The binder covers an exposed β-strand edge on its target, the largely nonpolar sheet face beside it, and neighbouring helices rich in arginine and lysine. The target is the protein component of ribonuclease P from Desulfobulbaceae.

Target sequence: MQRFGQQNSGRLRKTREFNRVYRNGARLYGKGFTLVYLQDEQSGSRFSASRLGISVPRKVGNAVQRNRIKRIIREAFRLHREVFPQGSDVVFTVRPGFPLTGMQAVRDAVAALTGSGGSR

Starting minibinder, 65 residues: QPLYRFSYLYRTRKGEEHDMELIMDDEDLAAAEAAGEDPAARARRYRRRRNRFMRFIRAVADELA

The predicted pose of the binder on its target:
């Protein structure tokens, strides 16, 4: 008979299960940010456009700085989807010291990690 | 093609606040609409896809925070 700490199993169990799946995702490490991506395994959407999550910790900067960071990442994704991992759920995680100040810089940094900018 | 955006605040397990933003194109929703799905079924499908992706974003934040 299996015994569980039931009061610890609700929210924590969902997080552990999701973290287990997440650990199979690939990571690309940039200066001051990390892309974590997981290929969508739904057969009908395997080649659909990528989805992007952005995570900006409070410690990265004040509200103005954080809003600017979100904006330039969002713009890079909107205008240059081709440089981001295709057919994937992608999380763009920002760390303190994030050095990029404009959409083009974000696009170029992502392209360098994915190899998309090297062809042109 | 418009992108759907959803913004929210997330407090990690360590108590740190993160600005979160989910961006997805509507290609999956467009395919469901073209298939003639009932509006309520479309809304449920959108919410399920959004919620699954939100859990992924949160898991990444919890690990890397």
């Amino acid at each position: 008979m299996q015994r569980f700490g039931q009061q610890n199993s609700g929210r924590l169990r969902k997080t552990r299960e999701f973290n287990r799946v997440y650990r199979n995702g690939a990571r690309l490490y940039g200066k001051g940010f990390t892309l974590v991506y997981l290929q969508d395994e739904q057969s009908g959407s395997r080649f659909s456009a990528s989805r992007l999550g952005i995570s900006v910790p409070r410690k990265v900067g004040n509200a103005v700085q954080r809003n600017r960071i979100k904006r330039i990442i969002r713009e890079a994704f909107r205008l240059h989807r081709e440089v981001f991992p295709q057919g994937s759920d992608v999380v763009f995680t920002v760390r303190p010291g994030f050095p990029l100040t404009g959409m083009q810089a974000v696009r170029d940094a992502v392209a360098a990690l994915t190899g998309s900018g090297g062809s042109r | 093609q418009p992108l759907y955006r959803f913004s929210y605040l997330y407090r990690t397990r360590k108590g740190e606040e993160h600005d979160m933003e989910l961006i997805m194109d509507d290609e999956d929703l467009a395919a469901a609409e073209a298939a003639g799905e009932d509006p309520a079924a479309r809304a449920r499908r959108y919410r399920r896809r959004r919620n699954r992706f939100m859990r992924f974003i949160r898991a990444v934040a919890d690990e890397l925070a």

All structures and binding outcomes here are computational estimates, and none has been measured.

The binder's second strand pairs with the target's strand edge, while its second helix lies across the sheet. Each design alters the incumbent, the best sequence so far. Substituted residues always belong to the binder, and the partners they touch belong to the target.

## Design 1: E21Q and R52Q

Strand residue Glu21 pairs with the backbone of target Ile54 and forms a salt bridge with Arg74. Helix residue Arg52 sits near the like-charged Arg51. What does neutralizing both do?

Result: Predicted affinity holds steady, and the starting sequence stays. Gln21 keeps the pairing and hydrogen-bonds to Arg74, while Gln52 grazes Phe18. Reduced repulsion may offset the lost salt bridge.

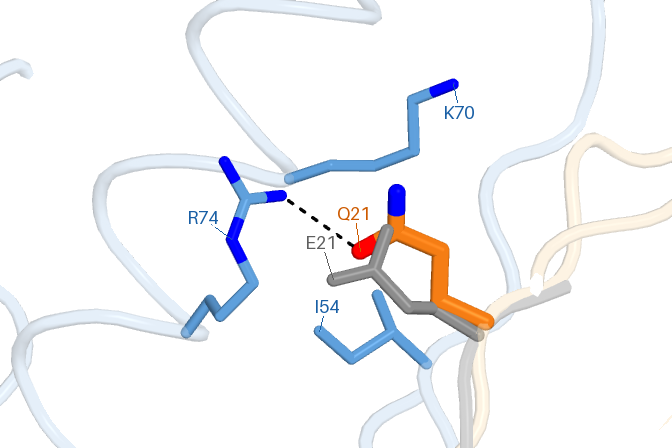
E21Q near Ile54, Lys70 and Arg74, with the old side chain gray, the new one orange and target residues blue. In every panel, a dashed line is a polar contact in that particular model; the discussion ignores those that don't recur across predictions.

## Design 2: I57H

Ile57, on the second helix, rests against target Gly53 and Val91. How does a polar ring fare here?

Result: Predicted affinity rises, and I57H enters the incumbent. His57 keeps both contacts, touches Ile54 and hydrogen-bonds to its backbone. The gain probably comes from satisfying a backbone polar group, which isoleucine's side chain cannot do.

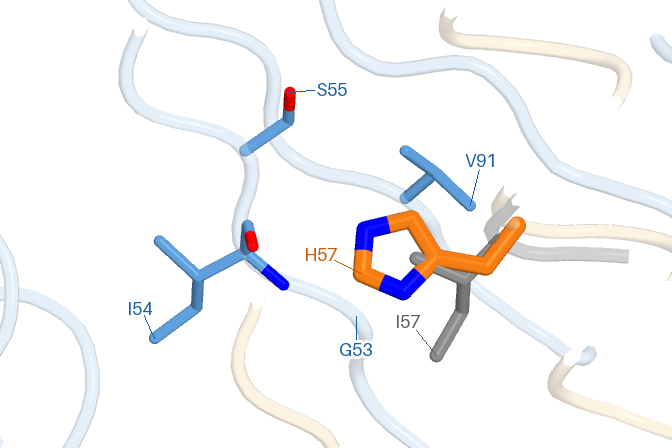
I57H among target Gly53, Ile54, Ser55 and Val91.

## Design 3: L3V and E17L

Loop residue Leu3 touches target Arg78, and Glu17 holds Arg58 through both backbone pairing and a salt bridge. What follows from shortening one and making the other nonpolar?

Result: The design ties with the incumbent and is set aside. Val3 loses steady contact, while Leu17 still pairs with Arg58 and lies against it. The salt bridge appears dispensable.

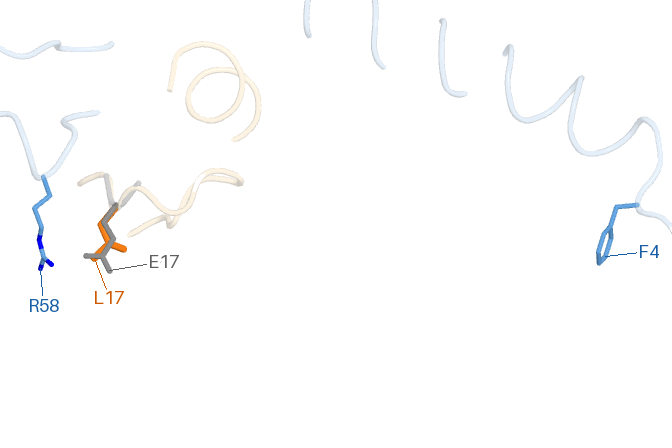
E17L with target Phe4 and Arg58.

## Design 4: E27S

Glu27, on the first helix, forms a salt bridge with target Arg46. Does a short, neutral serine change anything?

Result: Predicted affinity barely moves, so Glu27 stays. Ser27 has no lasting partner, suggesting that this bridge to a target loop contributes little.

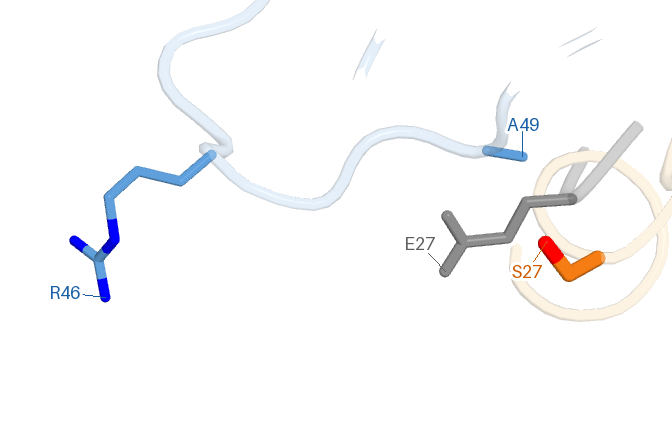
E27S near target Arg46 and Ala49.

## Design 5: H18Y and L22I

On the pairing strand, His18 hydrogen-bonds to target Ser55 and touches Pro57, while Leu22 only brushes Leu52 and Gly53. What do a larger ring and a β-branched side chain bring?

Result: This design is superior by the score, and both substitutions carry forward. Tyr18 lies along Ser55, Val56 and Pro57, Ile22 grazes Leu52, and binder His57 loses its packing against Ile54. Both new residues generally suit β-strands, which might help, but neither can be credited alone.

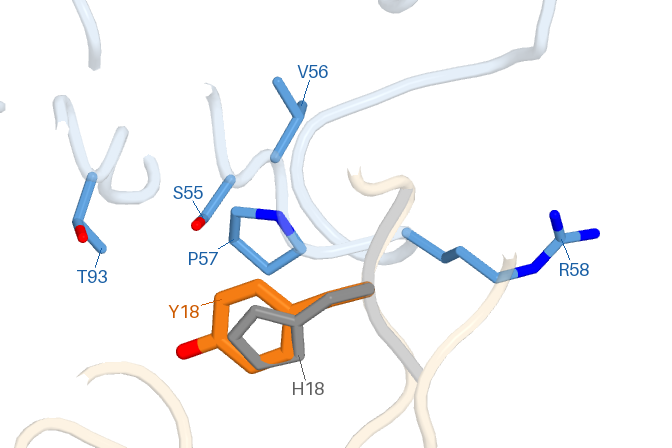
H18Y beside target Ser55, Val56 and Pro57.

## Design 6: E21P and R55K

Glu21 engages the backbone of target Ile54 and the charge of Arg74, whereas helix residue Arg55 scarcely reaches Phe18. How do proline and lysine compare?

Result: Predicted affinity falls sharply, and the incumbent stands. The binder cannot be placed reliably, so its contacts are unknown. Proline is the likelier cause, since it lacks the amide hydrogen used in strand pairing.

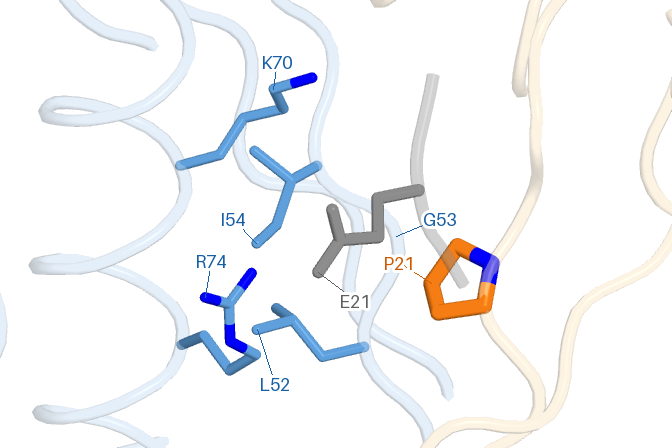
E21P, overlaid on the incumbent's pose, near target Leu52, Gly53, Ile54 and Arg74.

## Design 7: D25Y and H57Q

Loop residue Asp25 forms a salt bridge with target Arg81. In the incumbent, His57 hydrogen-bonds to Ser55 as well as the Ile54 backbone. What happens with tyrosine and glutamine?

Result: The two designs are about level, and neither substitution is kept. Tyr25 trades the bridge for packing against Phe77 and Arg81. Gln57 reproduces histidine's hydrogen bonds, which probably explains why it is tolerated.

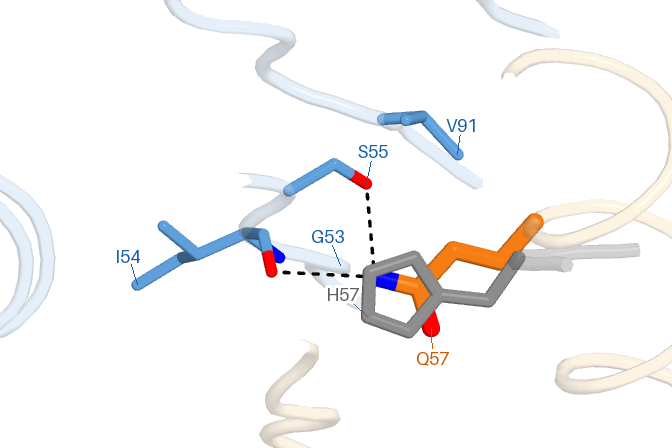
H57Q with target Gly53, Ile54, Ser55 and Val91.

## Design 8: D28E and H57W

Asp28, on the first helix, skims target Arg51, and His57 sits over Gly53 and Val91 while bonding to the strand. What does enlarging both do?

Result: The pair is far inferior by the score and is dropped. Glu28 gains a salt bridge with Arg51 but approaches the like-charged Asp40. Trp57 keeps the Ser55 bond and loses the one to the Ile54 backbone, a plausible cause, though Glu28 may share the blame.

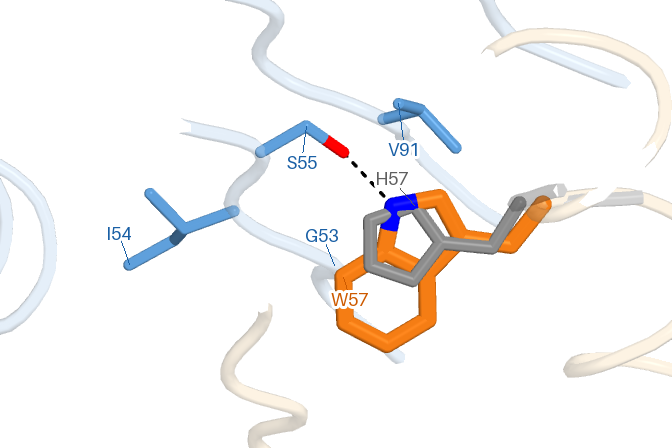
H57W against target Gly53, Ile54, Ser55 and Val91.

## Design 9: R52K

Arg52 now rests on target Phe18 and Tyr22, hydrogen-bonding to the latter. How does lysine, with the same charge, behave?

Result: There is little change in predicted affinity, and Arg52 remains. Lys52 leaves both rings and just reaches Gln42, so those aromatic contacts seem optional at this position.

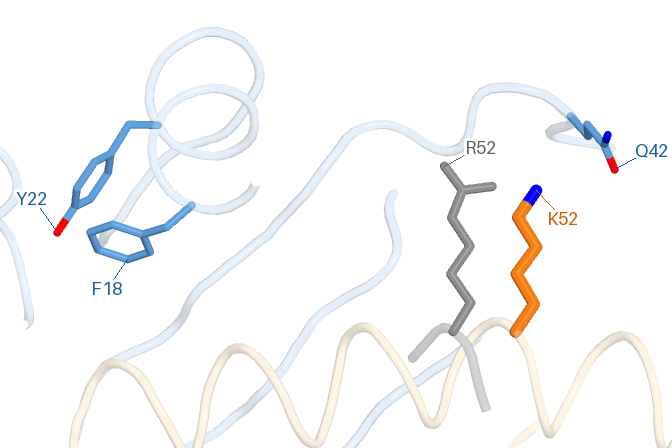
R52K with target Phe18, Tyr22 and Gln42.

## Design 10: R49V and V60K

On the second helix, Arg49 lies near target Arg51, and Val60 covers Val36 and Val91. What if the positive charge moves from one site to the other?

Result: It is a draw, and the incumbent stays. Val49 leans on Arg51. Lys60 still touches both valines and bonds to the backbone of Arg23 and Asn24, though it nears the positive Arg27. Its hydrocarbon stem may stand in for valine.

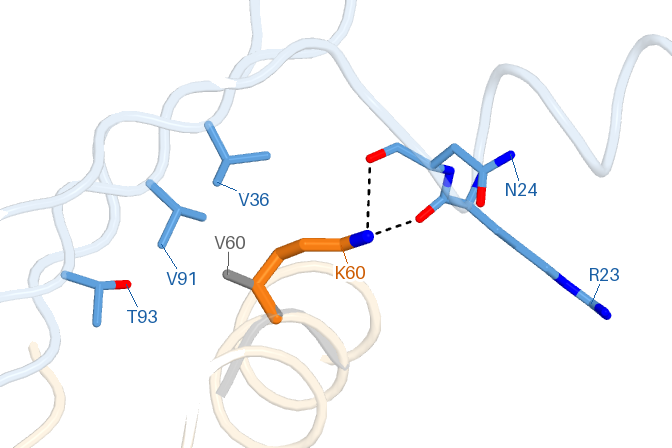
V60K among target Arg23, Asn24, Val36 and Val91.

## Design 11: Y18E and R52K

Tyr18 spans target Ser55, Val56 and Pro57, while Arg52 meets Phe18 and Tyr22. What comes of combining glutamate at the first with lysine at the second?

Result: Predicted affinity is about the same, so nothing is adopted. Glu18 touches only Pro57, and Lys52 finds no steady partner. Tyrosine's broader packing therefore seems unnecessary, and does not readily explain design 5.

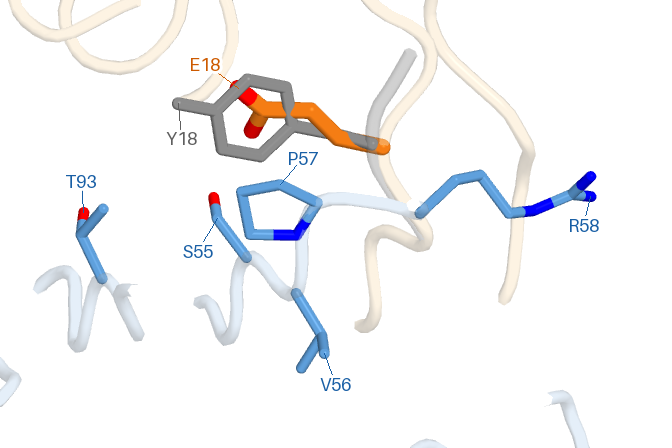
Y18E near target Ser55, Val56 and Pro57.

## Design 12: Y18K and E63I

Tyr18 lies along target Ser55 to Pro57, and Glu63, near the end of the second helix, forms a salt bridge with Arg27. How do lysine and isoleucine fare?

Result: The score hardly distinguishes this design from the incumbent, which stays. Lys18 keeps only Pro57, while Ile63 settles against Phe18, Val21 and Tyr22. Binder position 18 apparently accepts either charge.

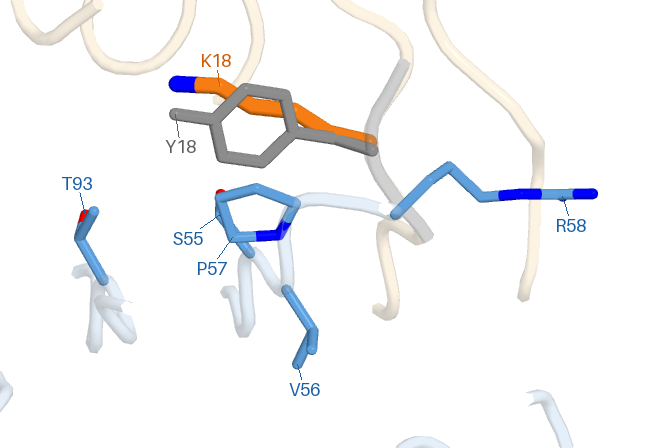
Y18K near target Ser55, Pro57 and Arg58.

## Design 13: L9F

Leu9, on the first strand, makes glancing contact with target Arg58. What does an aromatic ring do here?

Result: Predicted affinity is essentially unchanged, and Leu9 is retained. Phe9 presses against Arg58, but binder Phe56 loses contact with Val36, so small effects may cancel.

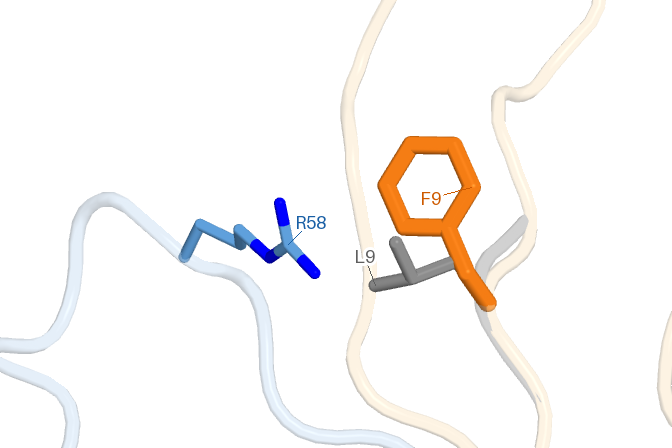
L9F beside target Arg58.

## Design 14: E21W and R49P

Glu21 pairs with target Ile54 and bridges to Arg74, and Arg49 faces the like-charged Arg51. What is the effect of tryptophan in the strand and proline in the helix?

Result: A large fall in predicted affinity rules the pair out. Trp21 keeps the pairing and spreads over Ile54, Val56, Arg66 and Lys70, but the Arg74 bridge goes, as does binder Asp19's bridge to Lys70. Pro49 makes no steady contact. Lost charge pairs, a distorted helix or both could be responsible.

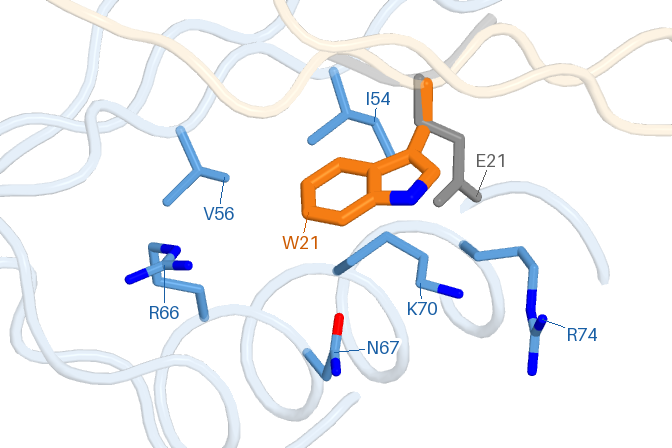
E21W among target Ile54, Val56, Arg66, Lys70 and Arg74.

## Design 15: D19Q and H57R

Strand residue Asp19 pairs with target Val56 and forms salt bridges with Arg58, Arg66 and Lys70. His57 bonds to Ile54 and Ser55. What happens with glutamine and arginine in their places?

Result: The design is far inferior by the score and is discarded. No dependable model of the complex emerges. Removing an acid from a basic cluster could be costly, as could crowding a long cation against the sheet, but the effects cannot be separated.

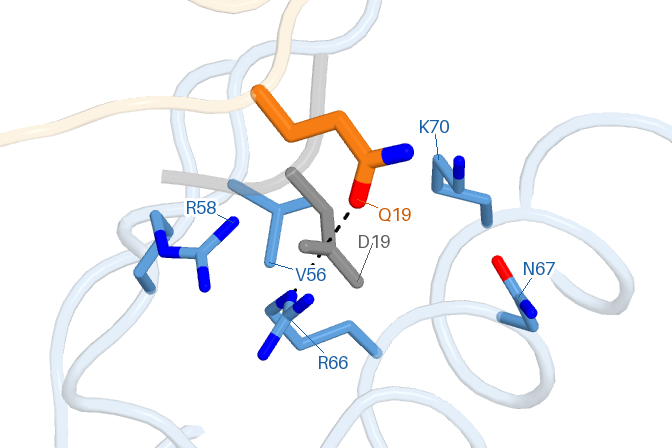
D19Q with target Val56, Arg58, Arg66 and Lys70.

## Design 16: R49Q

Arg49 places its positive charge close to target Arg51. What does neutralizing it alone do?

Result: Predicted affinity stays level, and Arg49 remains. Gln49 only brushes Arg51, which suggests that the repulsion costs little.

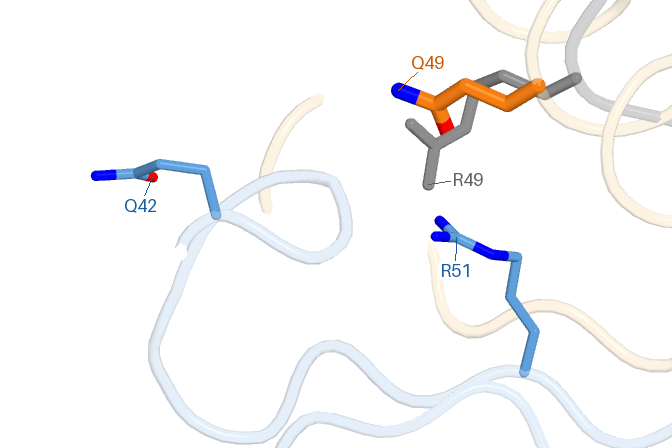
R49Q near target Gln42 and Arg51.

## Design 17: H57L

His57 combines packing against target Gly53 and Val91 with hydrogen bonds to Ile54 and Ser55. How does a nonpolar leucine compare?

Result: Predicted affinity falls steeply, so His57 stays. Leu57 preserves the packing but makes neither bond, and binder Glu63 loses its bridge to Arg27. With design 2, this single substitution suggests that the site needs a polar partner.

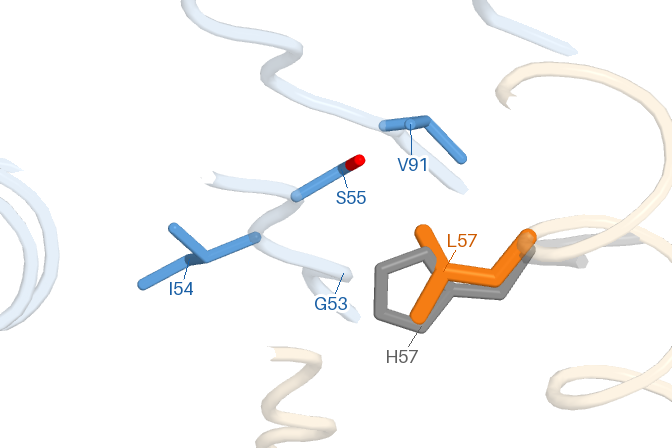
H57L among target Gly53, Ile54, Ser55 and Val91.

## Design 18: F53Y

Phe53, on the second helix, nestles among target Arg51, Leu52, Gly53 and Asp89. What does adding a hydroxyl do?

Result: Tyrosine is far inferior by the score, and Phe53 is kept. Tyr53 retains the packing and bonds to the backbone of Gly53 and Val90, while binder His57 loses its Ser55 bond. The contacts alone do not explain so large a drop; burying the hydroxyl may be costly or may shift the helix.

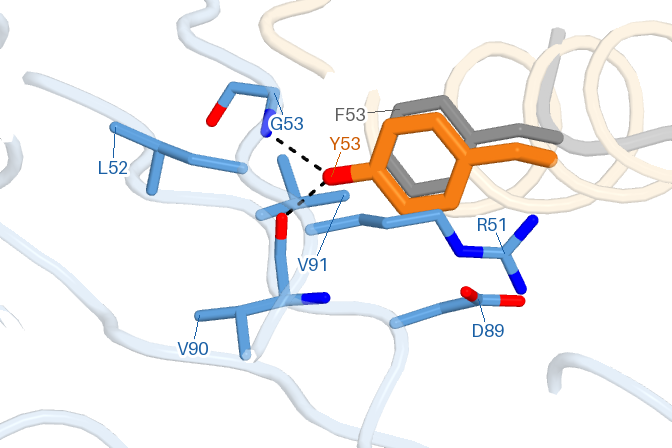
F53Y with target Arg51, Leu52, Gly53, Asp89 and Val90.

## Design 19: D19E and M20L

Asp19 bridges to target Arg58, Arg66 and Lys70, and neighbouring Met20 rests on Ser55. How do two conservative substitutions fare?

Result: Predicted affinity falls, and the incumbent stands. Glu19 keeps the salt bridges but no longer packs against Lys70, while Leu20 still touches Ser55. The contacts change too little to settle the cause, although either side chain may fit less well.

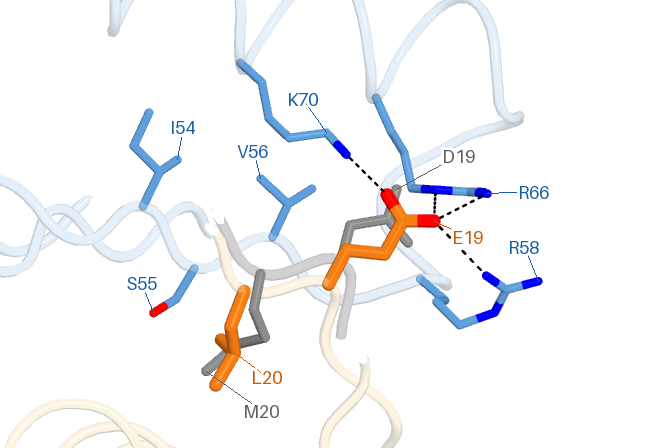
D19E and M20L near target Ser55, Arg58, Arg66 and Lys70.

The best sequence overall is design 5, which carries H18Y, L22I and I57H. It is far superior to the start by the score, and its interface is predicted with confidence.

Final sequence: QPLYRFSYLYRTRKGEEYDMEIIMDDEDLAAAEAAGEDPAARARRYRRRRNRFMRFHRAVADELA

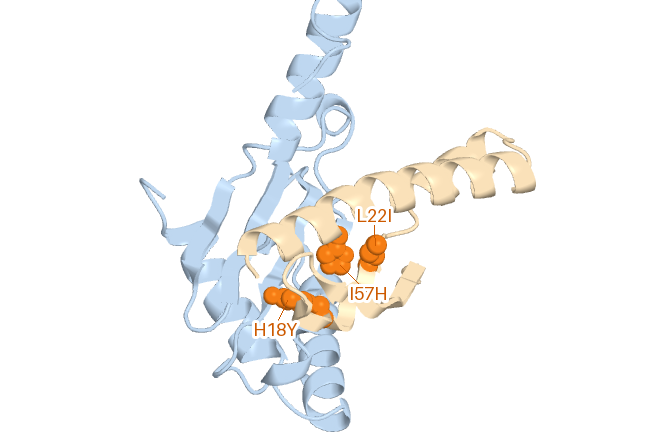
The final complex, with the target pale blue, the binder pale orange and the side chains that differ from the start as orange spheres.

The predictions favor a binder strand whose positions 17, 19, 21 and 23 pair with the backbone of target Arg58, Val56, Ile54 and Leu52. Aspartate at 19 appears best suited to the basic cluster, although it is never varied alone, and glutamate or glutamine at 21 can meet target Arg74. On the binder helix, they favor phenylalanine at 53 and a side chain at 57, histidine or glutamine, that hydrogen-bonds to the target's Ile54 backbone. Binder Ile23 and Phe56 supply broad nonpolar packing in the models but go untested.

Binder positions 18, 27 and 52 appear permissive, as does 49 with valine or glutamine. The predictions argue against aliphatic residues at 57 and tyrosine at 53. Paired substitutions also warn, less firmly, against proline in the pairing strand or second helix, tryptophan at 21 or 57, arginine at 57, and losing the charge at 19.